# A helical minibinder for a ribosome hibernation promoting factor

An arginine projected from a helix in the middle of the target site, offering a binder both a charged tip and a long aliphatic stem. It belonged to a ribosome hibernation promoting factor from Planctomycetota, and the sequence used may represent only one domain of that protein.

Target sequence: MNVTVKSPHMEVTDSIREFVEGKVAKLPKYYDMIQSVDVILDMEADQAVVEIVVSAKRRNTFVATHRAEDLYASVDQCLHKITEQLRRHKDRVRDRQGPSHSELSGGGL

Starting minibinder, 79 residues: GEEEIRELRRIVLTIVIAWGEAINLEVDAQVELKEARAAGEGESPRGRRLKREIRRQRRRQKALFDLKVEWEERLERAL

The two are predicted to dock like this:
Amino acid sequence: MNVTVKSPHMEVTDSIREFVEGKVAKLPKYYDMIQSVDVILDMEADQAVVEIVVSAKRRNTFVATHRAEDLYASVDQCLHKITEQLRRHKDRVRDRQGPSHSELSGGGL
Amino acid sequence: GEEEIRELRRIVLTIVIAWGEAINLEVDAQVELKEARAAGEGESPRGRRLKREIRRQRRRQKALFDLKVEWEERLERAL
């Protein structure tokens, strides 16, 4: 899993980078097909704006944004959104694959 | 071609952002509802509005997820 942390307008200090990377490292336990995670940090009118783009196998993409006054809180909430997206995607993909053919042929409804 | 793929990626990204925002709005409303309940306001107009918002955003999530899968499949076929 490749992780990139960038900001167009602020410095990404080692402290910020370590915090973000440490949190992102937990994402594979929610969805094991992740290939890369791109984190974009910015400050806009006293709001910390965070965007997280997760690229996974089979060209699946997950995107979340969040803004809050506190950068660390904004990262945490943005990652919570990503985690929920990964979990709900995994559940919905399993549902679309559905029950086995025997259940469908036997069910008759 | 490459132009078609670029447009499909833009469409998919738009849907993915909207789906994620529906989840975000639900999560924010759940936190706010928990706070309202702690303050004794869970059954107030504020509490009922938050419950309606959570339900609304869950419905949006379901619809947007179906669109997301459909357009992701279209992009996969074009590649």
């Amino acid at each position: 899993m490749n992780v990139t942390v960038k900001s167009p307008h602020m410095e990404v200090t080692d402290s910020i980078r370590e915090f973000v990377e440490g949190k992102v490292a937990k994402l594979p336990k929610y969805y094991d097909m992740i290939q890369s995670v791109d984190v974009i940090l910015d400050m806009e009118a006293d709001q910390a704006v965070v965007e997280i783009v997760v690229s996974a196998k089979r060209r699946n993409t997950f995107v979340a944004t969040h803004r809050a006054e506190d950068l660390y809180a904004s990262v945490d909430q943005c990652l919570h959104k990503i985690t929920e997206q990964l979990r709900r995607h995994k559940d919905r993909v399993r549902d679309r694959q559905g029950p086995s053919h025997s259940e469908l042929s036997g069910g008759g409804l | 071609g490459e132009e078609e793929i670029r447009e499909l990626r833009r469409i998919v990204l738009t849907i993915v952002i909207a789906w994620g925002e529906a989840i975000n709005l639900e999560v924010d409303a759940q936190v706010e509802l928990k706070e309202a309940r702690a303050a004794g306001e869970g059954e107030s107009p504020r509490g009922r509005r938050l419950k309606r918002e959570i339900r609304r955003q869950r419905r949006r999530q379901k619809a947007l997820f179906d669109l997301k899968v459909e357009w992701e499949e279209r992009l996969e076929r074009a590649l």

Every structure and every effect on binding described here was a computational prediction, not a measurement.

The arginine was the target's R88. It shared its helix with K81, E84, Q85, H89 and R92, and alongside ran a target strand carrying R59, F62, V63 and A64. In the starting model, helix 1 of the binder lay against both elements, while helix 2 reached the target's R88, H89 and R92. Each step made one mutation in the binder and compared the result with the working design, the best sequence up to that point.

## Helix 1 and the chain ends

Adding L79Q to the binder was predicted to make little difference to binding. The binder's terminal leucine had rested against the target's R59, which the glutamine only grazed, and the binder's W19 picked up a contact with the target's H89. The packing at this chain end probably contributed little, and the starting sequence remained the working design.

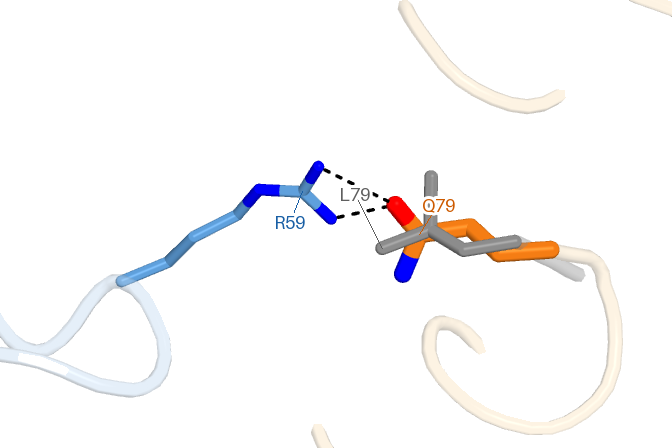
L79Q beside the target's R59, with the old binder laid onto the new pose, the old side chain in gray, the new one in orange and the target residue in blue. Throughout, dashed lines are the polar contacts of just the one model drawn; the text counts only contacts that most of the models share.

The binder carrying I23S underperformed the working design in predicted binding. On helix 1, I23 had nestled against the target's E84, Q85 and R88, whereas the serine variant could not be placed with confidence. Although those target residues end in polar groups, their methylene stems can form a nonpolar surface, which a small, polar serine would be poorly equipped to cover.

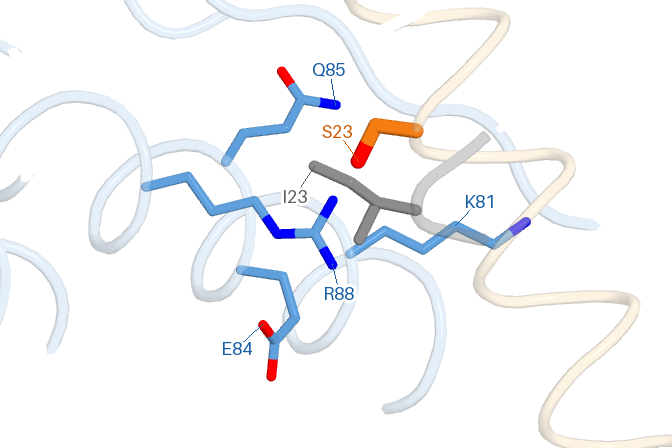
I23S among the target's K81, E84, Q85 and R88.

For E21I, the computed affinity was similar to that of the working design. Neither side chain at this helix 1 position made a lasting contact with the target. Elsewhere, the binder's W19 gained packing with the target's R88 and H89, and the binder's N24 formed a hydrogen bond to the target backbone at V63. These additions brought no evident advantage, and the mutation was not kept.

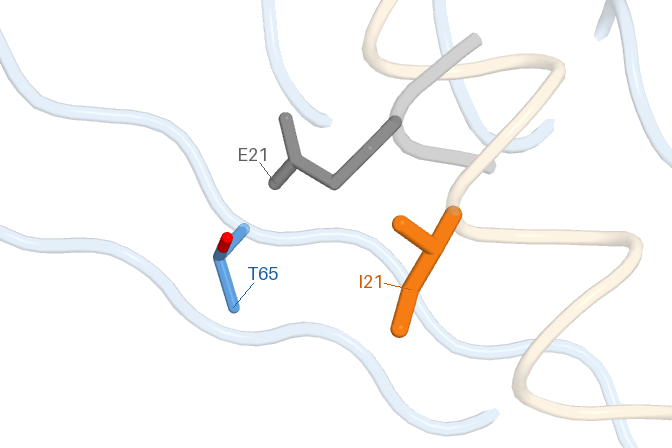
E21I with the target's T65.

In the next step, N24M lowered predicted binding. The asparagine, on helix 1, had lain against the target's K81 and hydrogen-bonded to it, but with methionine no reliable arrangement of the complex emerged. A longer, nonpolar side chain was presumably a poor substitute for a compact amide beside the lysine.

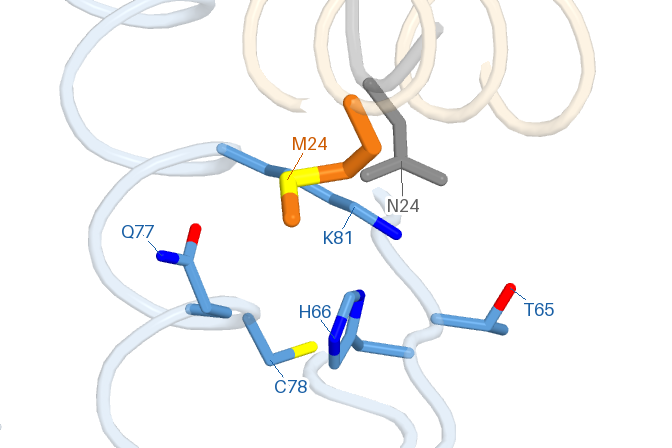
N24M, with the variant laid onto the earlier design's pose, near the target's T65, H66, Q77, C78 and K81.

The computed verdict on I17L was a large gain. Both isomers packed from helix 1 against V63 of the target strand, so the visible differences lay nearby: the binder's V16 now met the target's T61, and the binder's W19 met the target's R88 and H89. Leucine branches farther from the backbone and suits a helix better than isoleucine, which may have helped helix 1 settle against the strand. The new W19 contacts were unlikely to be the whole explanation, since they had also appeared with E21I. L17 entered the working design.

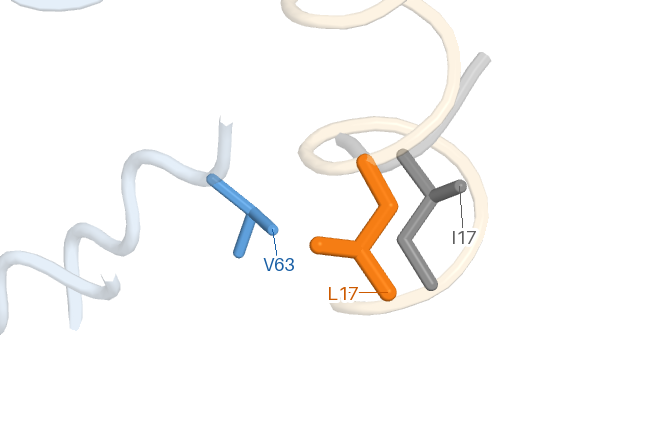
I17L beside the target's V63, with the old binder laid onto the new pose.

Once G1S was made, the modelled interaction stayed much as it was in the working design. This residue sat in the loop at the binder's amino terminus, where neither glycine nor serine steadily touched the target. The added hydroxyl apparently had no partner across the interface, and glycine was retained.

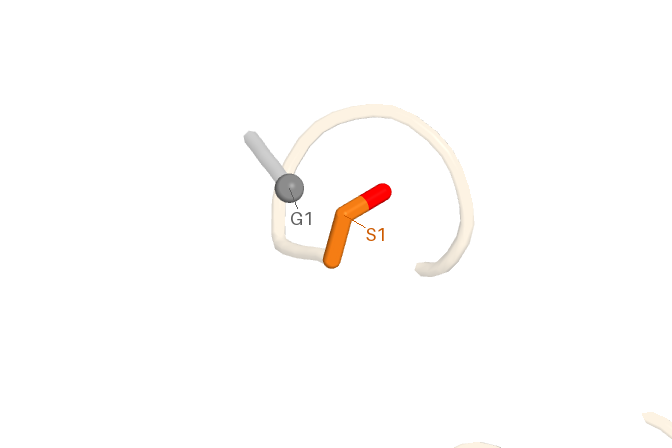
G1S, with no target residue close enough to be drawn.

Introducing V27Y was expected to make binding much weaker. In the working design, V27 of helix 1 fitted against the target's K81 and E84. Tyrosine kept only the E84 contact, and the binder shifted on the target. Its V16 gained packing with the target's F62 and V63, its N24 bonded to the target backbone at K81, and its R9 moved away from the like-charged target residue R59. However, its W19 lost the target's Q85 and R88. The aromatic ring seemed too large for the space, displacing the binder at a cost that the new contacts did not repay.

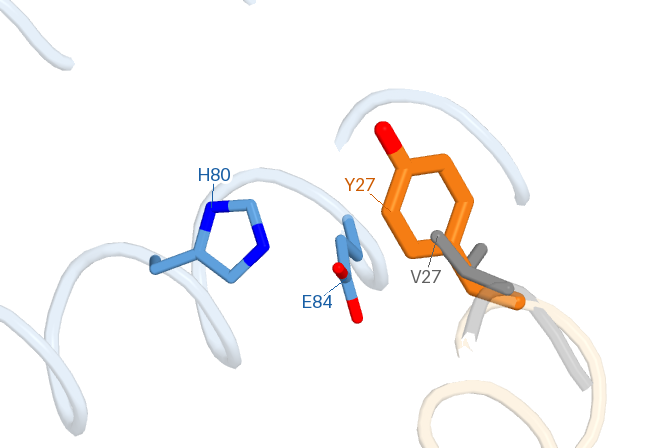
V27Y near the target's H80 and E84, with the old binder laid onto the new pose.

The binder carrying I23F fell far short of the working design in predicted binding. Isoleucine's packing against the target's E84, Q85 and R88 gave way to a complex too uncertain to interpret. Taken with I23S, this suggested that the position depended on size and shape as well as hydrophobicity, with serine too small or too polar and a rigid phenyl ring too bulky.

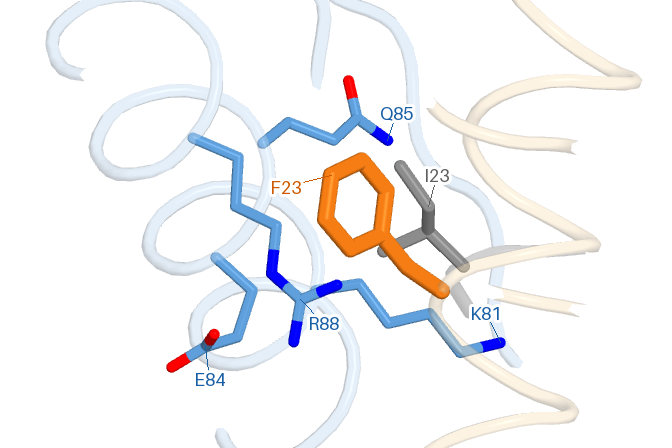
I23F among the target's K81, E84, Q85 and R88.

## Along the basic face of the target helix

For K62D, the computed affinity was higher than that of the working design. The lysine on binder helix 2 had only brushed the target's R92, a residue of the same charge, whereas aspartate formed a salt bridge with it. Reversing the charge plausibly turned a mildly unfavorable neighbor into a partner. D62 was carried forward together with L17.

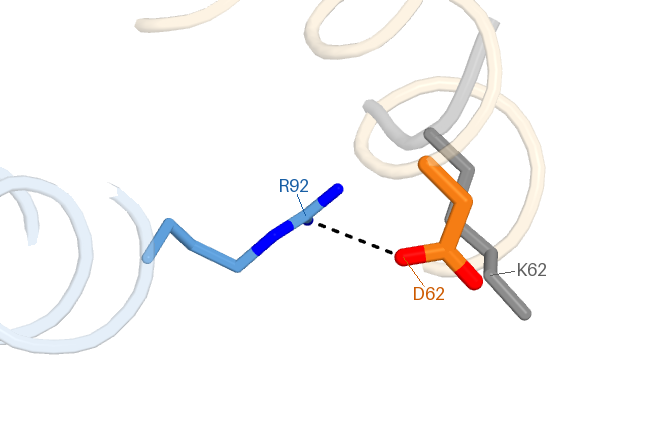
K62D beside the target's R92.

On helix 1, W19L lowered predicted binding. The tryptophan had spanned the target's F62, on the strand, and its Q85, R88 and H89, on the helix. Leucine lost that packing and made only a glancing contact with the target's R92. It preserved the nonpolar character of the position but probably lacked the breadth of the indole ring.

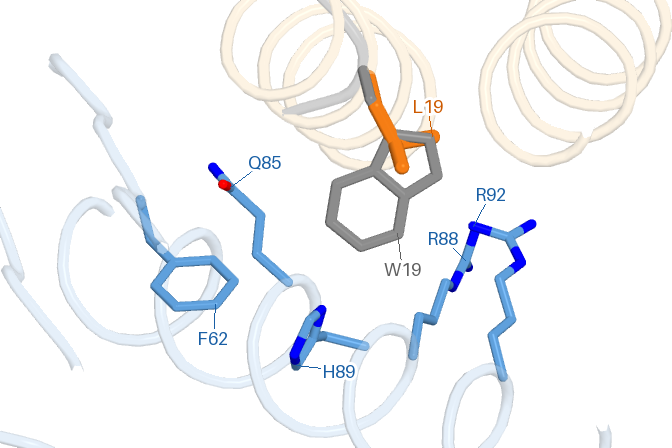
W19L with the target's F62, Q85, R88, H89 and R92.

The computed verdict on N24Q was a large loss. By this stage the binder's N24 hydrogen-bonded to the target's Q85 and to its backbone at V63, while packing against its A64 and K81. Glutamine retained only the K81 packing, and the binder moved. The binder's V16 gained the target's F62 and V63, and its F65 gained the target's H89. Against that, the binder's W19 and V27 parted from the target's R88 and K81, respectively, and the backbone of its G20 no longer bonded to the target's Q85. One extra methylene appeared enough to carry the amide past its partners.

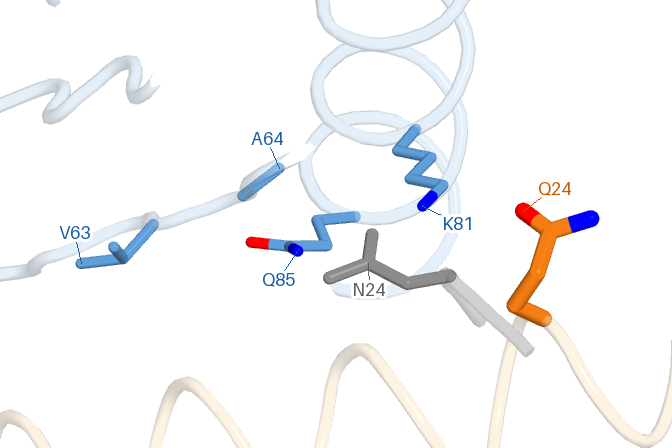
N24Q among the target's V63, A64, K81 and Q85.

Once E26R was made, the predicted interaction was severely undermined. The glutamate on helix 1 had formed a salt bridge with the target's R88, and the arginine variant had no dependable binding geometry. The likely cause was that the mutation both removed an attraction and set a positive charge opposite the central arginine.

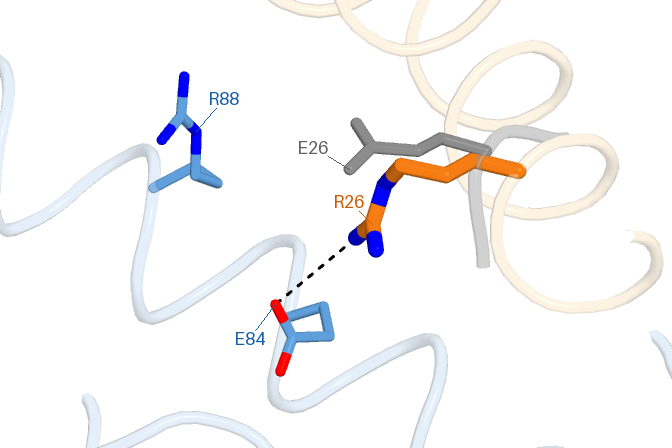
E26R near the target's E84 and R88.

Adding W19M was predicted to make binding much weaker. Like leucine, methionine gave up the packing against the target's F62, Q85, R88 and H89 and scarcely reached its R92. Neither a branched nor a flexible chain seemed able to replace the broad, flat ring. The contacts did not explain why methionine cost more than leucine.

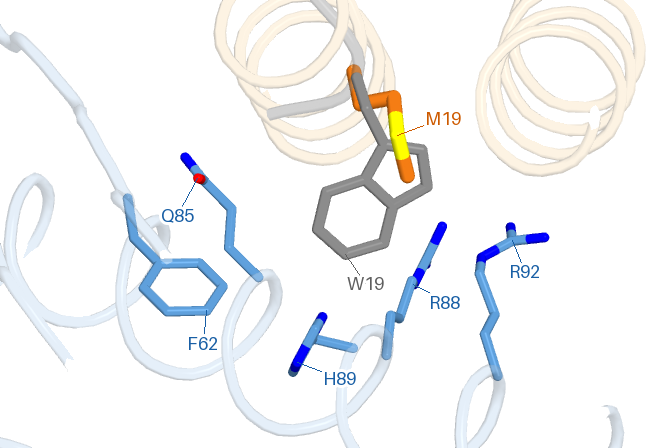
W19M with the target's F62, Q85, R88, H89 and R92.

## Helix 2 and the polar contacts of helix 1

The binder carrying Q61I ranked far below the working design in predicted binding. From helix 2, the glutamine had hydrogen-bonded to the target's R88, which isoleucine hardly touched. The binder's R58 also ceased to lie close to that arginine, but any relief of repulsion was evidently insufficient. An amide oxygen can accept a hydrogen bond from a guanidinium group and a hydrocarbon cannot, which probably accounted for the loss.

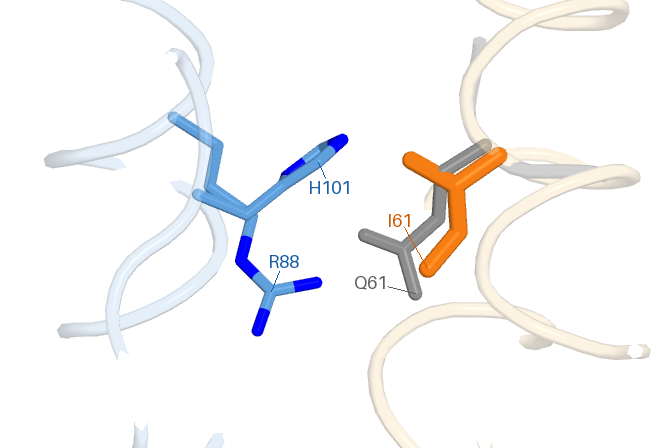
Q61I with the target's R88 and H101, the old binder being laid onto the new pose.

For D62P, the computed affinity was lower than that of the working design. The salt bridge to the target's R92 dwindled to a marginal contact. Farther along helix 2, the binder's F65 gained the target's H89 and V93, and its E72 bonded to the target's N60. On helix 1, however, G20 lost its bond to the target's Q85, and N24 lost the target's V63 and A64. Proline both removes the charge and tends to distort a helix, and either effect could have contributed.

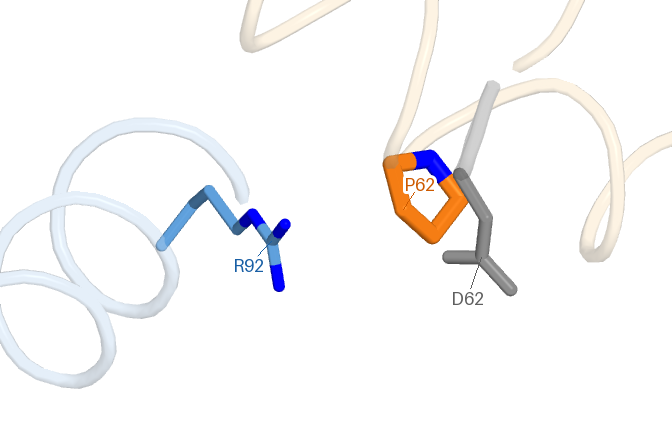
D62P beside the target's R92.

One turn along helix 2, F65Y kept predicted binding steady. Tyrosine lay against the target's R92 as phenylalanine had, and it added a hydrogen bond to the target's H89. Such a bond may do little more than replace those that both groups would otherwise make with water. The working design kept its phenylalanine.

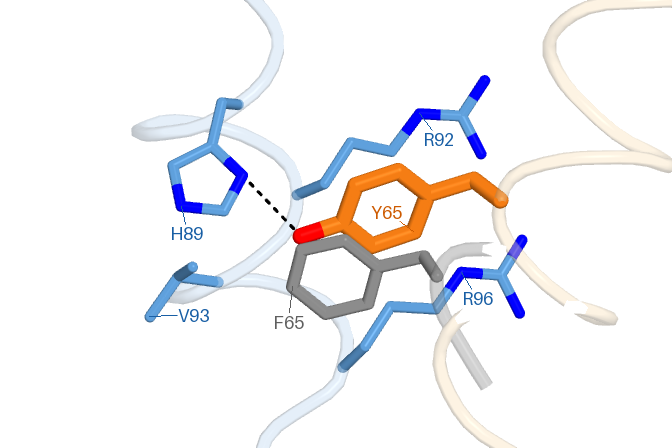
F65Y near the target's H89, R92, V93 and R96.

For N24D, the prediction was a heavy loss. Aspartate preserved this helix 1 position's packing with the target's A64 and K81 and its hydrogen bond to the target's Q85, but not the bond to the target backbone at V63. It is nearly the same shape as asparagine, yet it cannot donate a hydrogen bond to a backbone carbonyl, and its charge is costly to bury. With the methionine and glutamine results, this pointed to a need for a neutral amide of just asparagine's length.

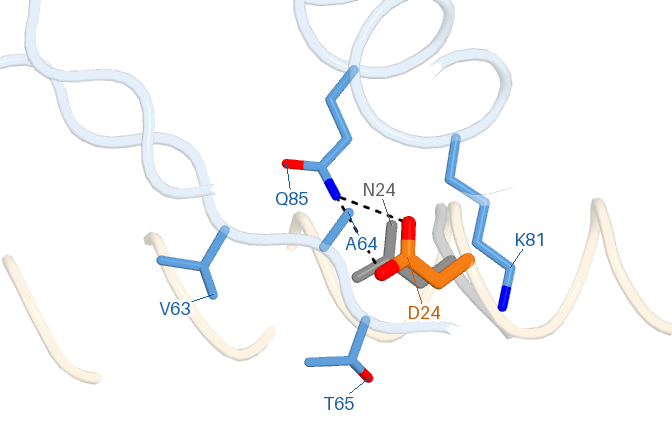
N24D among the target's V63, A64, T65, K81 and Q85.

Once F65W was made, the modelled interaction was strengthened. Where phenylalanine had packed only against the target's R92, tryptophan extended from helix 2 to cover the target's H89 and V93 as well, although the binder's W19 lost touch with the target's F62. Given the neutral result with tyrosine, this patch seemed to reward a larger aromatic surface more than an added hydrogen bond. W65 joined the working design.

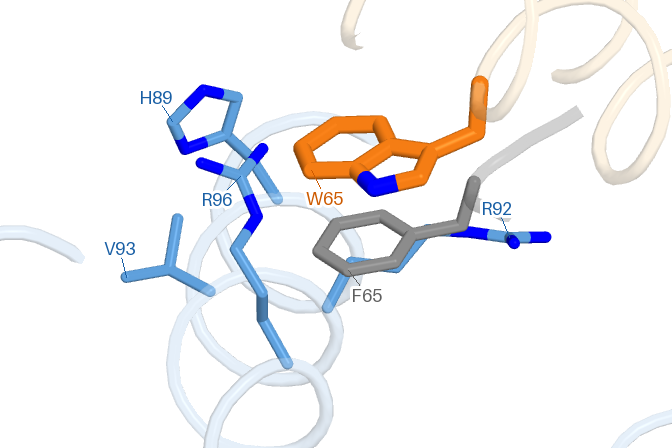
F65W near the target's H89, R92, V93 and R96.

Adding E26A was expected to make binding weaker. Alanine made no lasting contact from helix 1, so the salt bridge to the target's R88 disappeared, and the hydrogen bond from the binder's Q61 to the same arginine went with it. The glutamate may therefore have held the arginine in position for the glutamine. Removing the charge cost less than reversing it had in an earlier working design, as electrostatics would suggest, and E26 stayed.

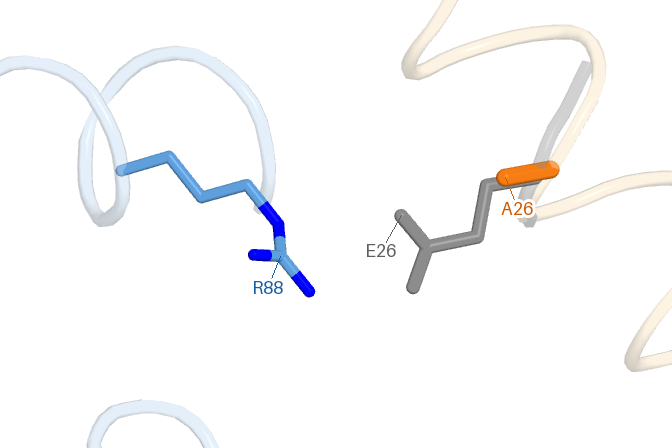
E26A beside the target's R88.

## The interface as a whole

The best design combined I17L, K62D and F65W. It was predicted to bind far better than the starting sequence, and its interface was modelled with confidence.

Final sequence: GEEEIRELRRIVLTIVLAWGEAINLEVDAQVELKEARAAGEGESPRGRRLKREIRRQRRRQDALWDLKVEWEERLERAL

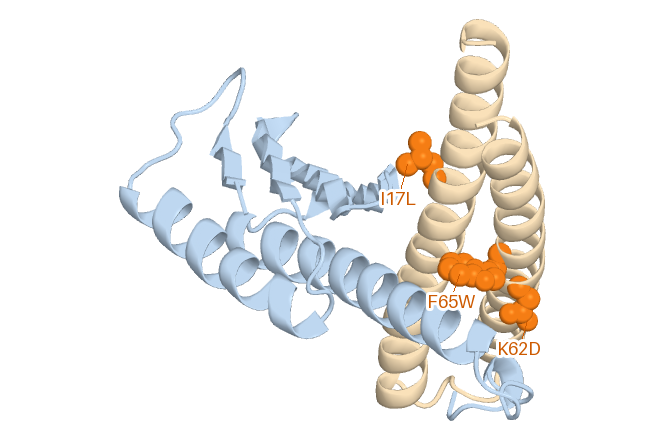
The whole final complex, with the target in pale blue, the binder in pale orange and the side chains that differ from the start as orange spheres.

The predictions favored a binder that surrounded the target's R88 with complementary chemistry. The binder's E26 supplied the opposite charge and its Q61 a hydrogen bond, while its I23 provided a medium-sized nonpolar side chain and its W19 a broad aromatic face. Toward the target strand, they favored leucine at binder position 17, against the target's V63, and asparagine at position 24, linking the strand's backbone to the target's Q85. Position 27 did better with compact valine than with tyrosine.

Around the target's R92, the preference was for an acidic residue at binder position 62 and a large aromatic ring at position 65. The final model also paired the binder's D28 and E72 with the target's K81 and R96, respectively, although no step tested those salt bridges. The binder's chain ends and position 21 were indifferent to the mutations tried.

The predictions argued against bulky rings at binder positions 23 and 27, smaller side chains at 19 and 23, loss of the polar group at 26 or 61, positive charge at 26 or 62, and proline at 62 within helix 2. At position 24, they disfavored even asparagine's closest chemical relatives.